# Side-chain replacements in a minibinder against a DUF5678 protein

The target is a bacterial DUF5678 domain-containing protein.

Target sequence: MEEISKEKLSLKEFEKKPDGSWVCVQNADLMTKSGKVIRVLPGTVFRKGCPLWGCEVAEALDEVSAVQ

Its site combines a stretch of β-strands with the adjoining loops, which a 90-residue minibinder approaches with its second and third helices.

Starting binder: SPRLKRQIQALKKHMRKMFKKLAKLARKKGLKKLEQEVEQEFAAHWSPVKIIDQVYNEDPDDPEVQEELEKLAENFDRTFGKLEKKIDNN

Modelled complex:
């Protein structure tokens, strides 16, 4: 399982919707722990159970937002 | 790779067809919460496919694109198969 590097994950590019999904609202780059860069455009939706490149991006966003 | 391009387009067509089918069925049966769930899951599964399509356009020979496309297709079919059962059982 691939993981998002949470240390480099910023919440400013994303908004959490009431249904629990996350929507990208600004151009963002996600870094995986293996070093892959995933470019994300406004309008992109992430939801639990919908991984991209093996990464559960919505879970990573939830984890970072819970600490902040 | 012309074959990979055809696979991407085929997946997009399949996803749109299945989305329209289940959204319409849920609406016809008056299942508003399930219709919303179908819409939410479609948006979430569609976004990664759009990203993969973009990556393909930048590098048509990227071998990771085919592997990811197969994983996305499997995940979509699993999710929408479960949604179809929920709608059918109501």
């Amino acid at each position: 399982m691939e993981e998002i590097s949470k240390e480099k994950l910023s919440l400013k590019e994303f908004e959490k919707k009431p249904d629990g999904s996350w929507v990208c609202v600004q151009n963002a780059d996600l870094m995986t722990k293996s070093g892959k860069v995933i470019r994300v455009l406004p309008g992109t939706v992430f939801r639990k159970g919908c991984p991209l490149w093996g990464c559960e991006v919505a879970e990573a966003l939830d984890e970072v937002s819970a600490v902040q | 790779s012309p074959r990979l391009k055809r696979q991407i387009q085929a997946l997009k067509k399949h996803m749109r067809k299945m989305f329209k089918k289940l959204a319409k069925l849920a609406r016809k049966k008056g299942l508003k919460k399930l219709e919303q769930e179908v819409e939410q899951e479609f948006a979430a599964h569609w976004s990664p496919v759009k990203i993969i399509d973009q990556v393909y356009n930048e590098d048509p020979d990227d071998p990771e694109v085919q592997e990811e496309l197969e994983k996305l297709a499997e995940n979509f079919d699993r999710t929408f198969g479960k949604l179809e059962k929920k709608i059918d059982n109501n």

In the starting model, helix 2 lies across the target's Thr44 and Val45 and a loop bearing Arg47, Cys50, Leu52 and Trp53. Helix 3 reaches the target's Lys36, Gly49 and Trp53. All structures and binding outcomes here are computed, not measured. Each variant is compared with the parent sequence, meaning the best design so far, and replacements are always in the binder.

1. With Glu41 to Asp and Ala44 to Ile, the binder is predicted to lose much of its affinity. Both helix 2 positions originally touch target Arg47, Glu41 through a salt bridge, and Ala44 also meets target Cys50. The variant cannot be placed reliably. A shorter acid may miss the arginine, and isoleucine may crowd it.

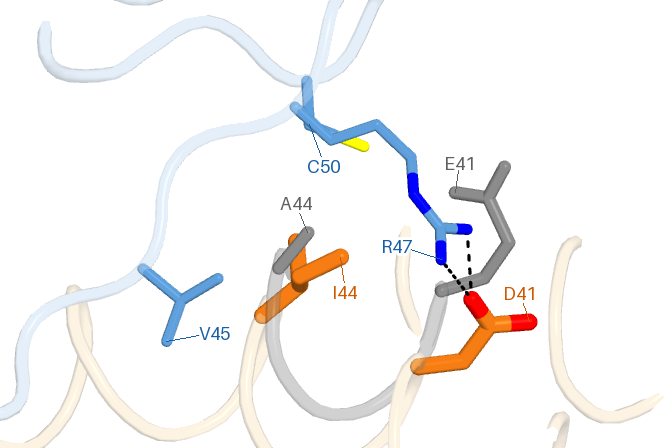
Glu41 to Asp and Ala44 to Ile near target Arg47 and Cys50, with old side chains gray, new ones orange and target residues blue. These views use one predicted model apiece and draw its polar contacts as dashes; the text follows the consensus of the predictions, so the two can differ.

2. Introducing Ser47 to Tyr and Leu72 to Met should, by the model, make binding far weaker. Ser47 hydrogen-bonds to the backbone of target Val45, whereas Leu72 only grazes target Pro51. No dependable complex emerges. I suspect tyrosine cannot fit so close to the strand, though neither replacement is tested alone.

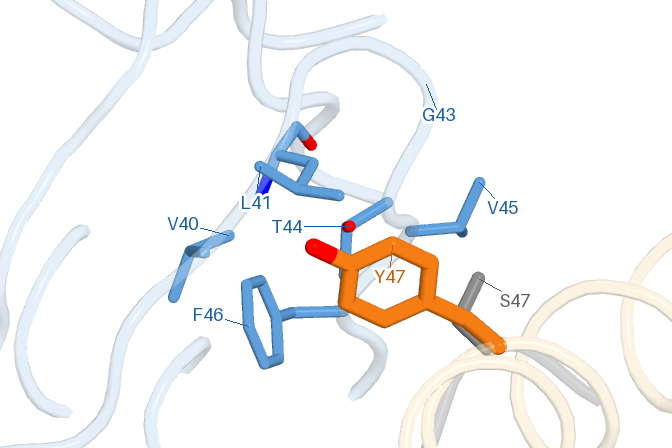
Ser47 to Tyr, overlaid on the parent's pose, near target Thr44, Val45 and Phe46.

3. In the Glu68 to Asn variant, predicted recognition of the target is far poorer. From helix 3, Glu68 rests against target Trp53 and hydrogen-bonds to its backbone. Asparagine is shorter and neutral, but without a trustworthy pose, the contacts cannot explain the loss.

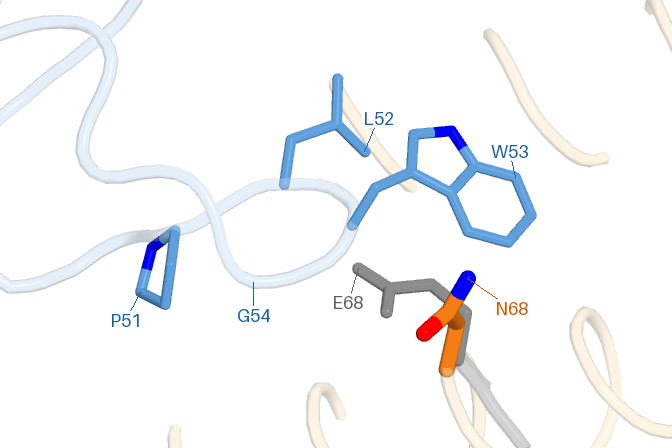
Glu68 to Asn, overlaid on the parent's pose, near target Leu52 and Trp53.

4. Asn75 to Ser seems to diminish computed affinity sharply. Asn75, on helix 3, hydrogen-bonds to the backbone of target Gly49. The variant's placement is uncertain, but serine may be too short to span that gap.

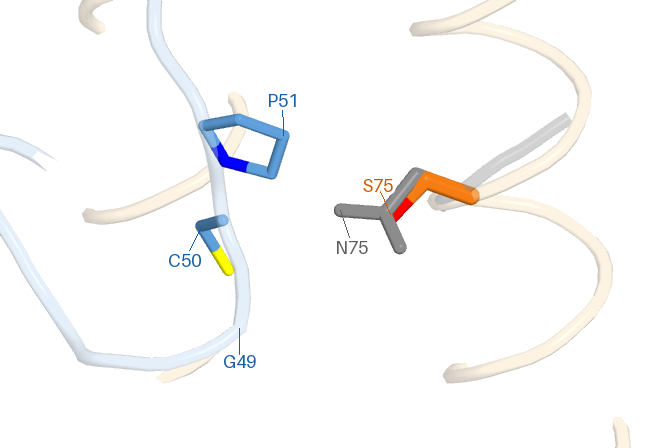
Asn75 to Ser beside target Gly49, Cys50 and Pro51.

5. For Ile51 to His with Ile52 to Phe, predicted affinity is far down. These helix 2 isoleucines lie against target Leu52 and Trp53, respectively. The model finds no convincing arrangement, perhaps because a polar ring and a bulky one suit this hydrophobic patch poorly.

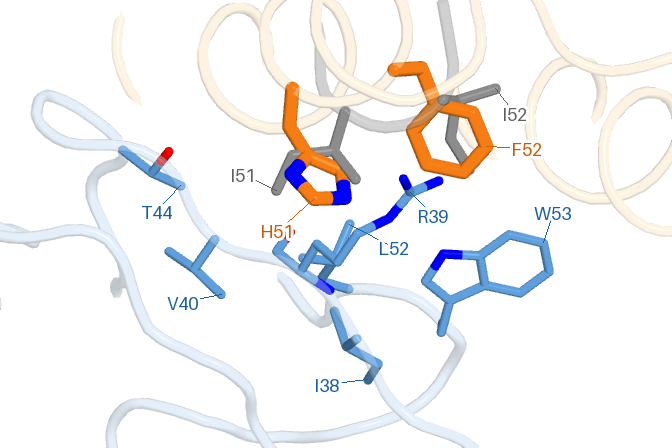
Ile51 to His and Ile52 to Phe near target Val40, Leu52 and Trp53.

6. The prediction for Glu41 to His is that binding holds about steady. Histidine gives up the salt bridge but still leans on target Arg47, suggesting that contact with the arginine matters more than charge. The parent sequence keeps Glu41.

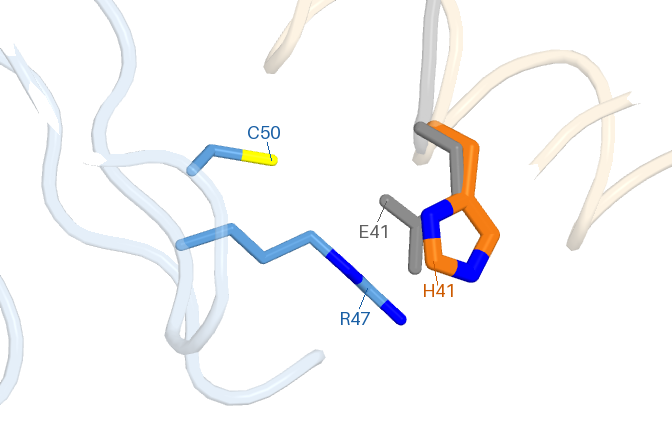
Glu41 to His beside target Arg47 and Cys50.

7. After Ala43 to Glu and Glu64 to Met, the binder shows a large predicted gain in affinity. Where Ala43 only brushes target Val45, glutamate lies against it and forms a salt bridge with target Lys17. On helix 3, Met64 gives up the salt bridge to target Lys36 but touches that residue and target Glu2 and Trp53, with a backbone hydrogen bond to the tryptophan. Binder Asp62 now pairs with the lysine, Ile51 reaches target Phe46, and Gln54 bonds to the backbone of target Arg39, although Ala44 leaves target Cys50. The credit cannot be divided, and both replacements enter the parent sequence.

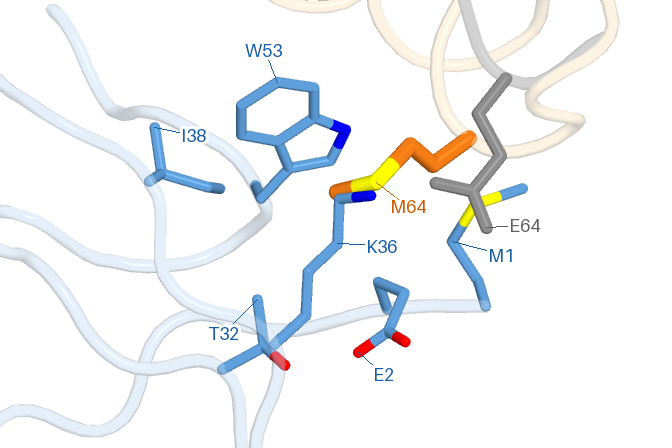
Glu64 to Met among target Glu2, Lys36 and Trp53.

8. Adding Glu43 to Leu and Pro48 to Phe is expected to make binding weaker. Pro48 hardly reaches target Leu52, whereas phenylalanine contacts it along with target Thr44 and Phe46. However, Leu43 loses the bridge to target Lys17 and finds no stable partner. The binder shifts, separating Gln40 from target Asp19, and these losses may outweigh the new packing.

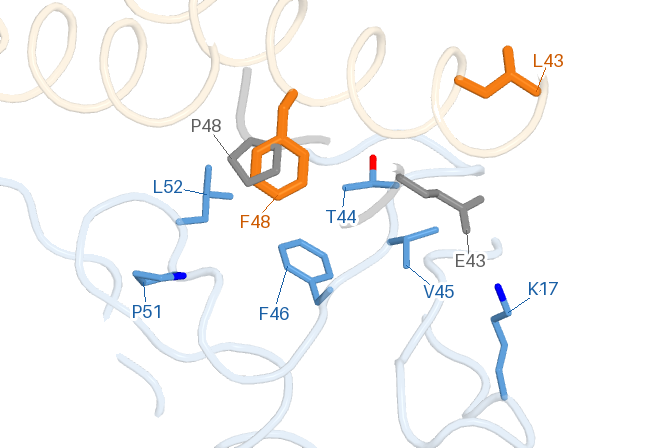
Glu43 to Leu and Pro48 to Phe near target Lys17, Phe46 and Leu52.

9. In the variant with Glu41 to Phe and Ile51 to Met, modelled recognition is much poorer. Phe41 lets go of target Arg47, while Met51 keeps target Leu52 but trades target Phe46 and Trp53 for Leu41. Binder Ile52 also loses the tryptophan, and Glu43 comes near the like-charged target Asp19. The grip appears to loosen at both ends of the site.

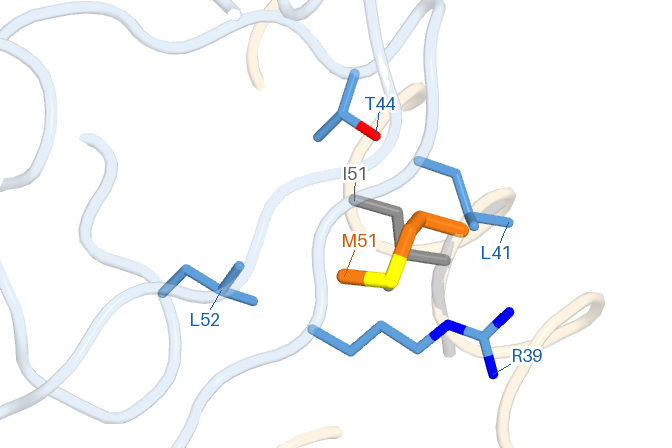
Ile51 to Met near target Leu41 and Leu52, with the parent overlaid on the new pose.

10. Glu41 to Asp alone seems to cut predicted affinity severely. The charge is unchanged, yet the binder no longer docks convincingly. Since histidine keeps contact with target Arg47 and is tolerated, I infer that aspartate lacks the reach.

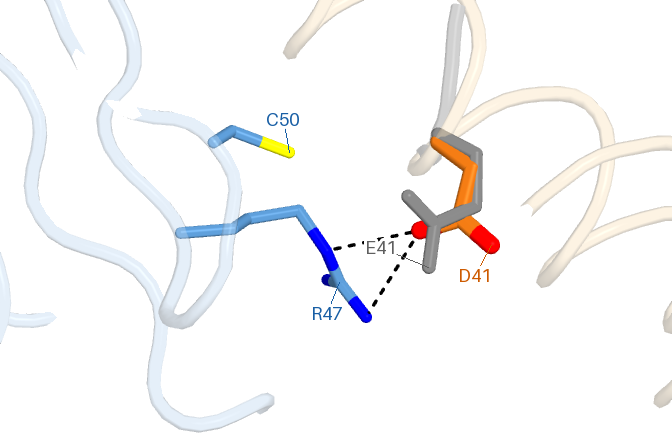
Glu41 to Asp beside target Arg47 and Cys50.

11. With Asp62 to Gln and Glu67 to Tyr, computed affinity drops steeply. In the parent sequence, the loop residue Asp62 pairs with target Lys36, and Glu67 touches target Met1. Removing the salt bridge is a plausible cause, but two changes and an unreliable pose leave that open.

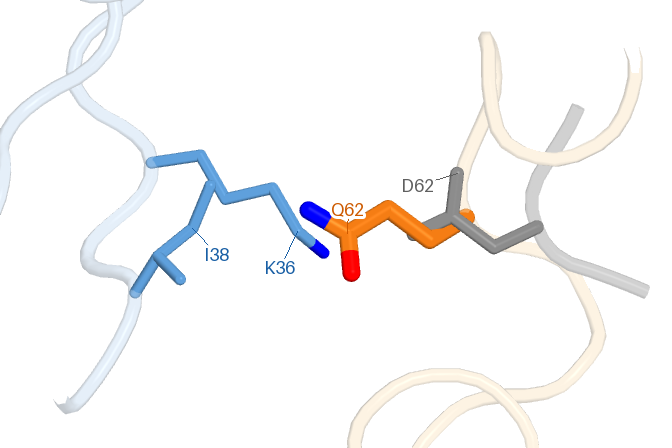
Asp62 to Gln, overlaid on the parent's pose, near target Lys36 and Ile38.

12. For Ile51 to Val with Glu68 to Leu, the upshot is that predicted binding deteriorates badly. Valine offers less surface to target Phe46, Leu52 and Trp53, and a leucine side chain cannot hydrogen-bond to the tryptophan's backbone. Either could matter, as the model settles on no clear complex.

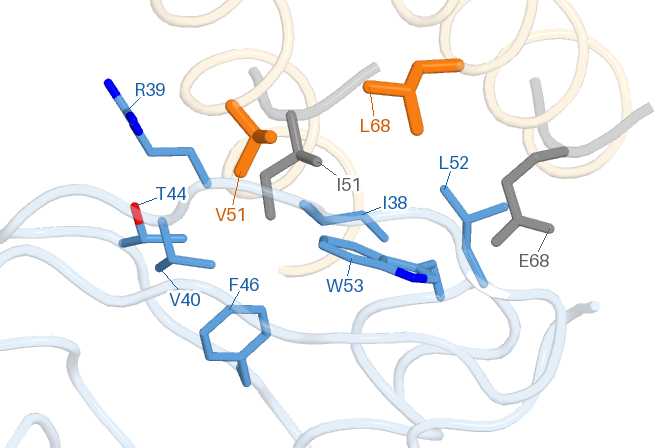
Ile51 to Val and Glu68 to Leu near target Phe46, Leu52 and Trp53.

13. After Pro48 to Ile and Glu68 to Asn, the binder is predicted to gain affinity. Ile48 nestles against target Phe46 and Leu52, and Asn68 keeps both of glutamate's interactions with target Trp53. Gln40 gains a hydrogen bond to target Arg47 and Ala44 regains target Cys50, while Met64 loses its backbone hydrogen bond. Because Asn68 alone fares badly in variant 3, Ile48 is the likelier contributor, though the background differs. Both are carried forward.

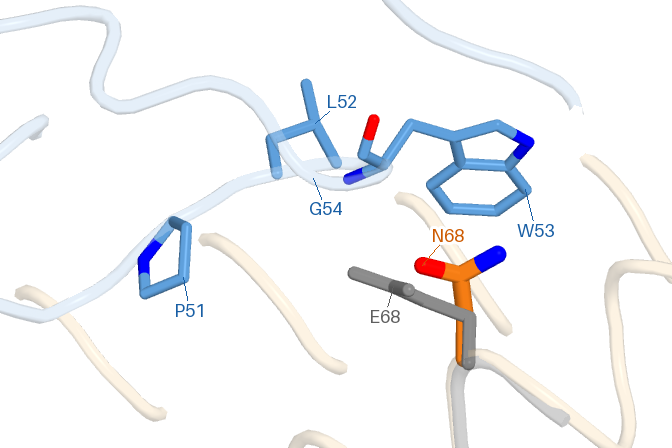
Glu68 to Asn beside target Leu52, Trp53 and Gly54.

14. Introducing Glu43 to Tyr and Ile48 to Phe should make modelled binding far weaker. Tyr43 exchanges target Lys17 and Val45 for Gly43, and Phe48 adds a contact with target Thr44. As in variant 8, the binder shifts and Gln40 loses its hydrogen bonding. Both variants remove Glu43 and introduce Phe48, so the two effects remain entangled.

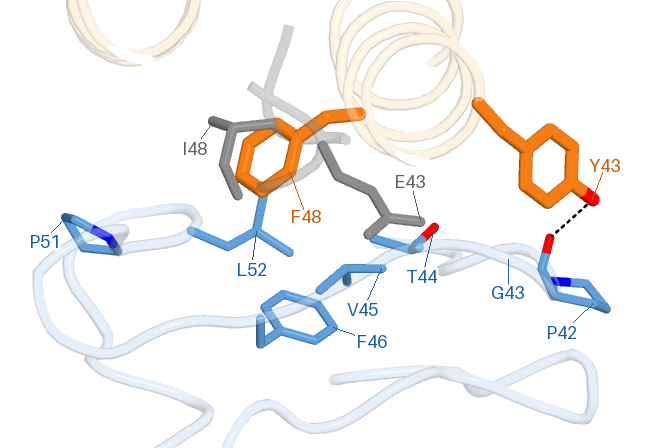
Glu43 to Tyr and Ile48 to Phe near target Gly43, Phe46 and Leu52.

15. With Gln40 to Tyr and Glu41 to Asp, predicted recognition is much poorer. Gln40 hydrogen-bonds to target Asp19 and Arg47 in the parent sequence, and the variant has no well-defined pose. Asp41 is damaging by itself in variant 10, so we learn little about the tyrosine.

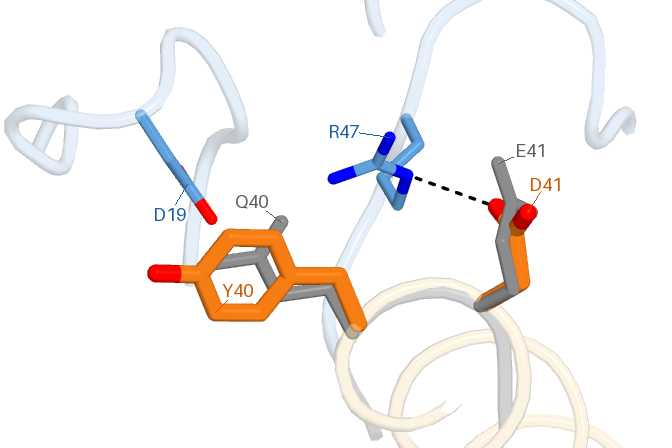
Gln40 to Tyr and Glu41 to Asp beside target Asp19 and Arg47.

16. Met64 to Asp seems to enhance computed affinity. Aspartate stays against target Trp53, but methionine's contact with target Glu2 becomes a close approach of like charges. Asn68 also loses its hydrogen bond to the tryptophan's backbone. The contacts do not explain the gain, but Asp64 joins the parent sequence.

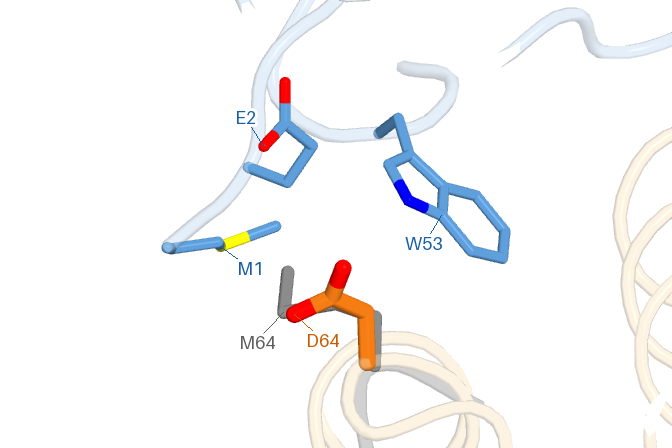
Met64 to Asp near target Met1, Glu2 and Trp53.

17. For Ile51 to Gln with Asn75 to Met, predicted affinity falls a long way. Glutamine would put a polar group against target Phe46 and Leu52, and methionine cannot reproduce the side-chain hydrogen bond to target Gly49. Either may explain why no credible complex appears.

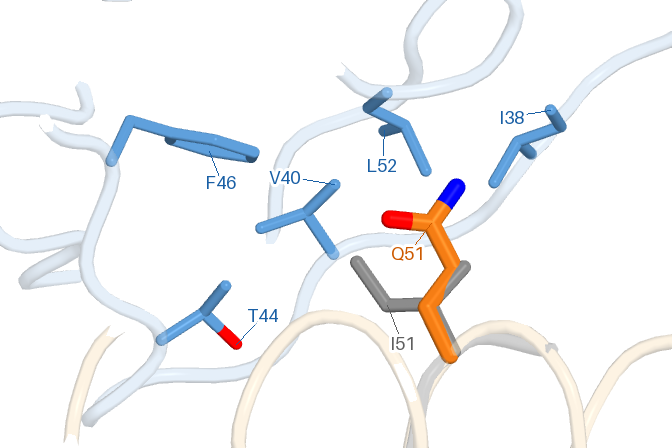
Ile51 to Gln, overlaid on the parent's pose, near target Phe46 and Leu52.

The best design is variant 16, which is predicted to bind far better than the start and has a confidently modelled interface. It carries Ala43 to Glu, Pro48 to Ile, Glu64 to Asp and Glu68 to Asn.

Final binder: SPRLKRQIQALKKHMRKMFKKLAKLARKKGLKKLEQEVEQEFEAHWSIVKIIDQVYNEDPDDPDVQENLEKLAENFDRTFGKLEKKIDNN

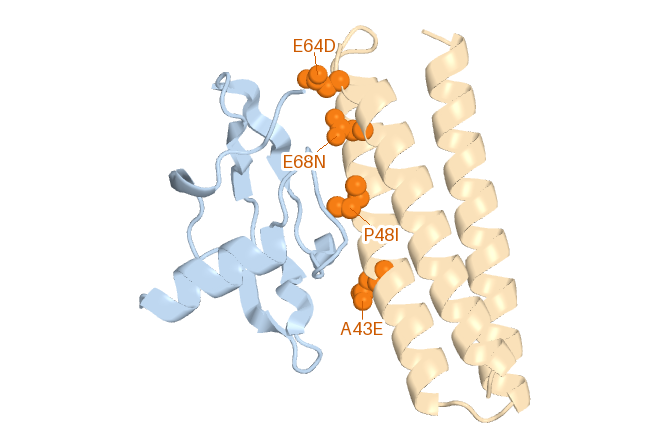
The final complex, with the target pale blue, the binder pale orange and side chains that differ from the start as orange spheres.

The predictions favor an aliphatic centre on helix 2, with Ile48 and Ile51 against target Phe46 and Leu52, and Ile52 against target Trp53. Around it they favor polar side chains of sufficient reach: Gln40 and Glu41 at the target's Asp19 and Arg47, Glu43 at its Lys17, and Asp62 at its Lys36. Binder Ser47, Gln54 and Asn75 hydrogen-bond to the target's backbone, while the compact, polar Asp64 and Asn68 sit against its Trp53.

The clearest things to avoid are shortening Glu41 to Asp or Asn75 to Ser, and introducing Asn68 alone into the starting binder. The predictions also disfavor replacing Ile51, removing the acids at 43 or 62, and placing aromatic rings at 47 or 48, although that evidence comes only from paired replacements.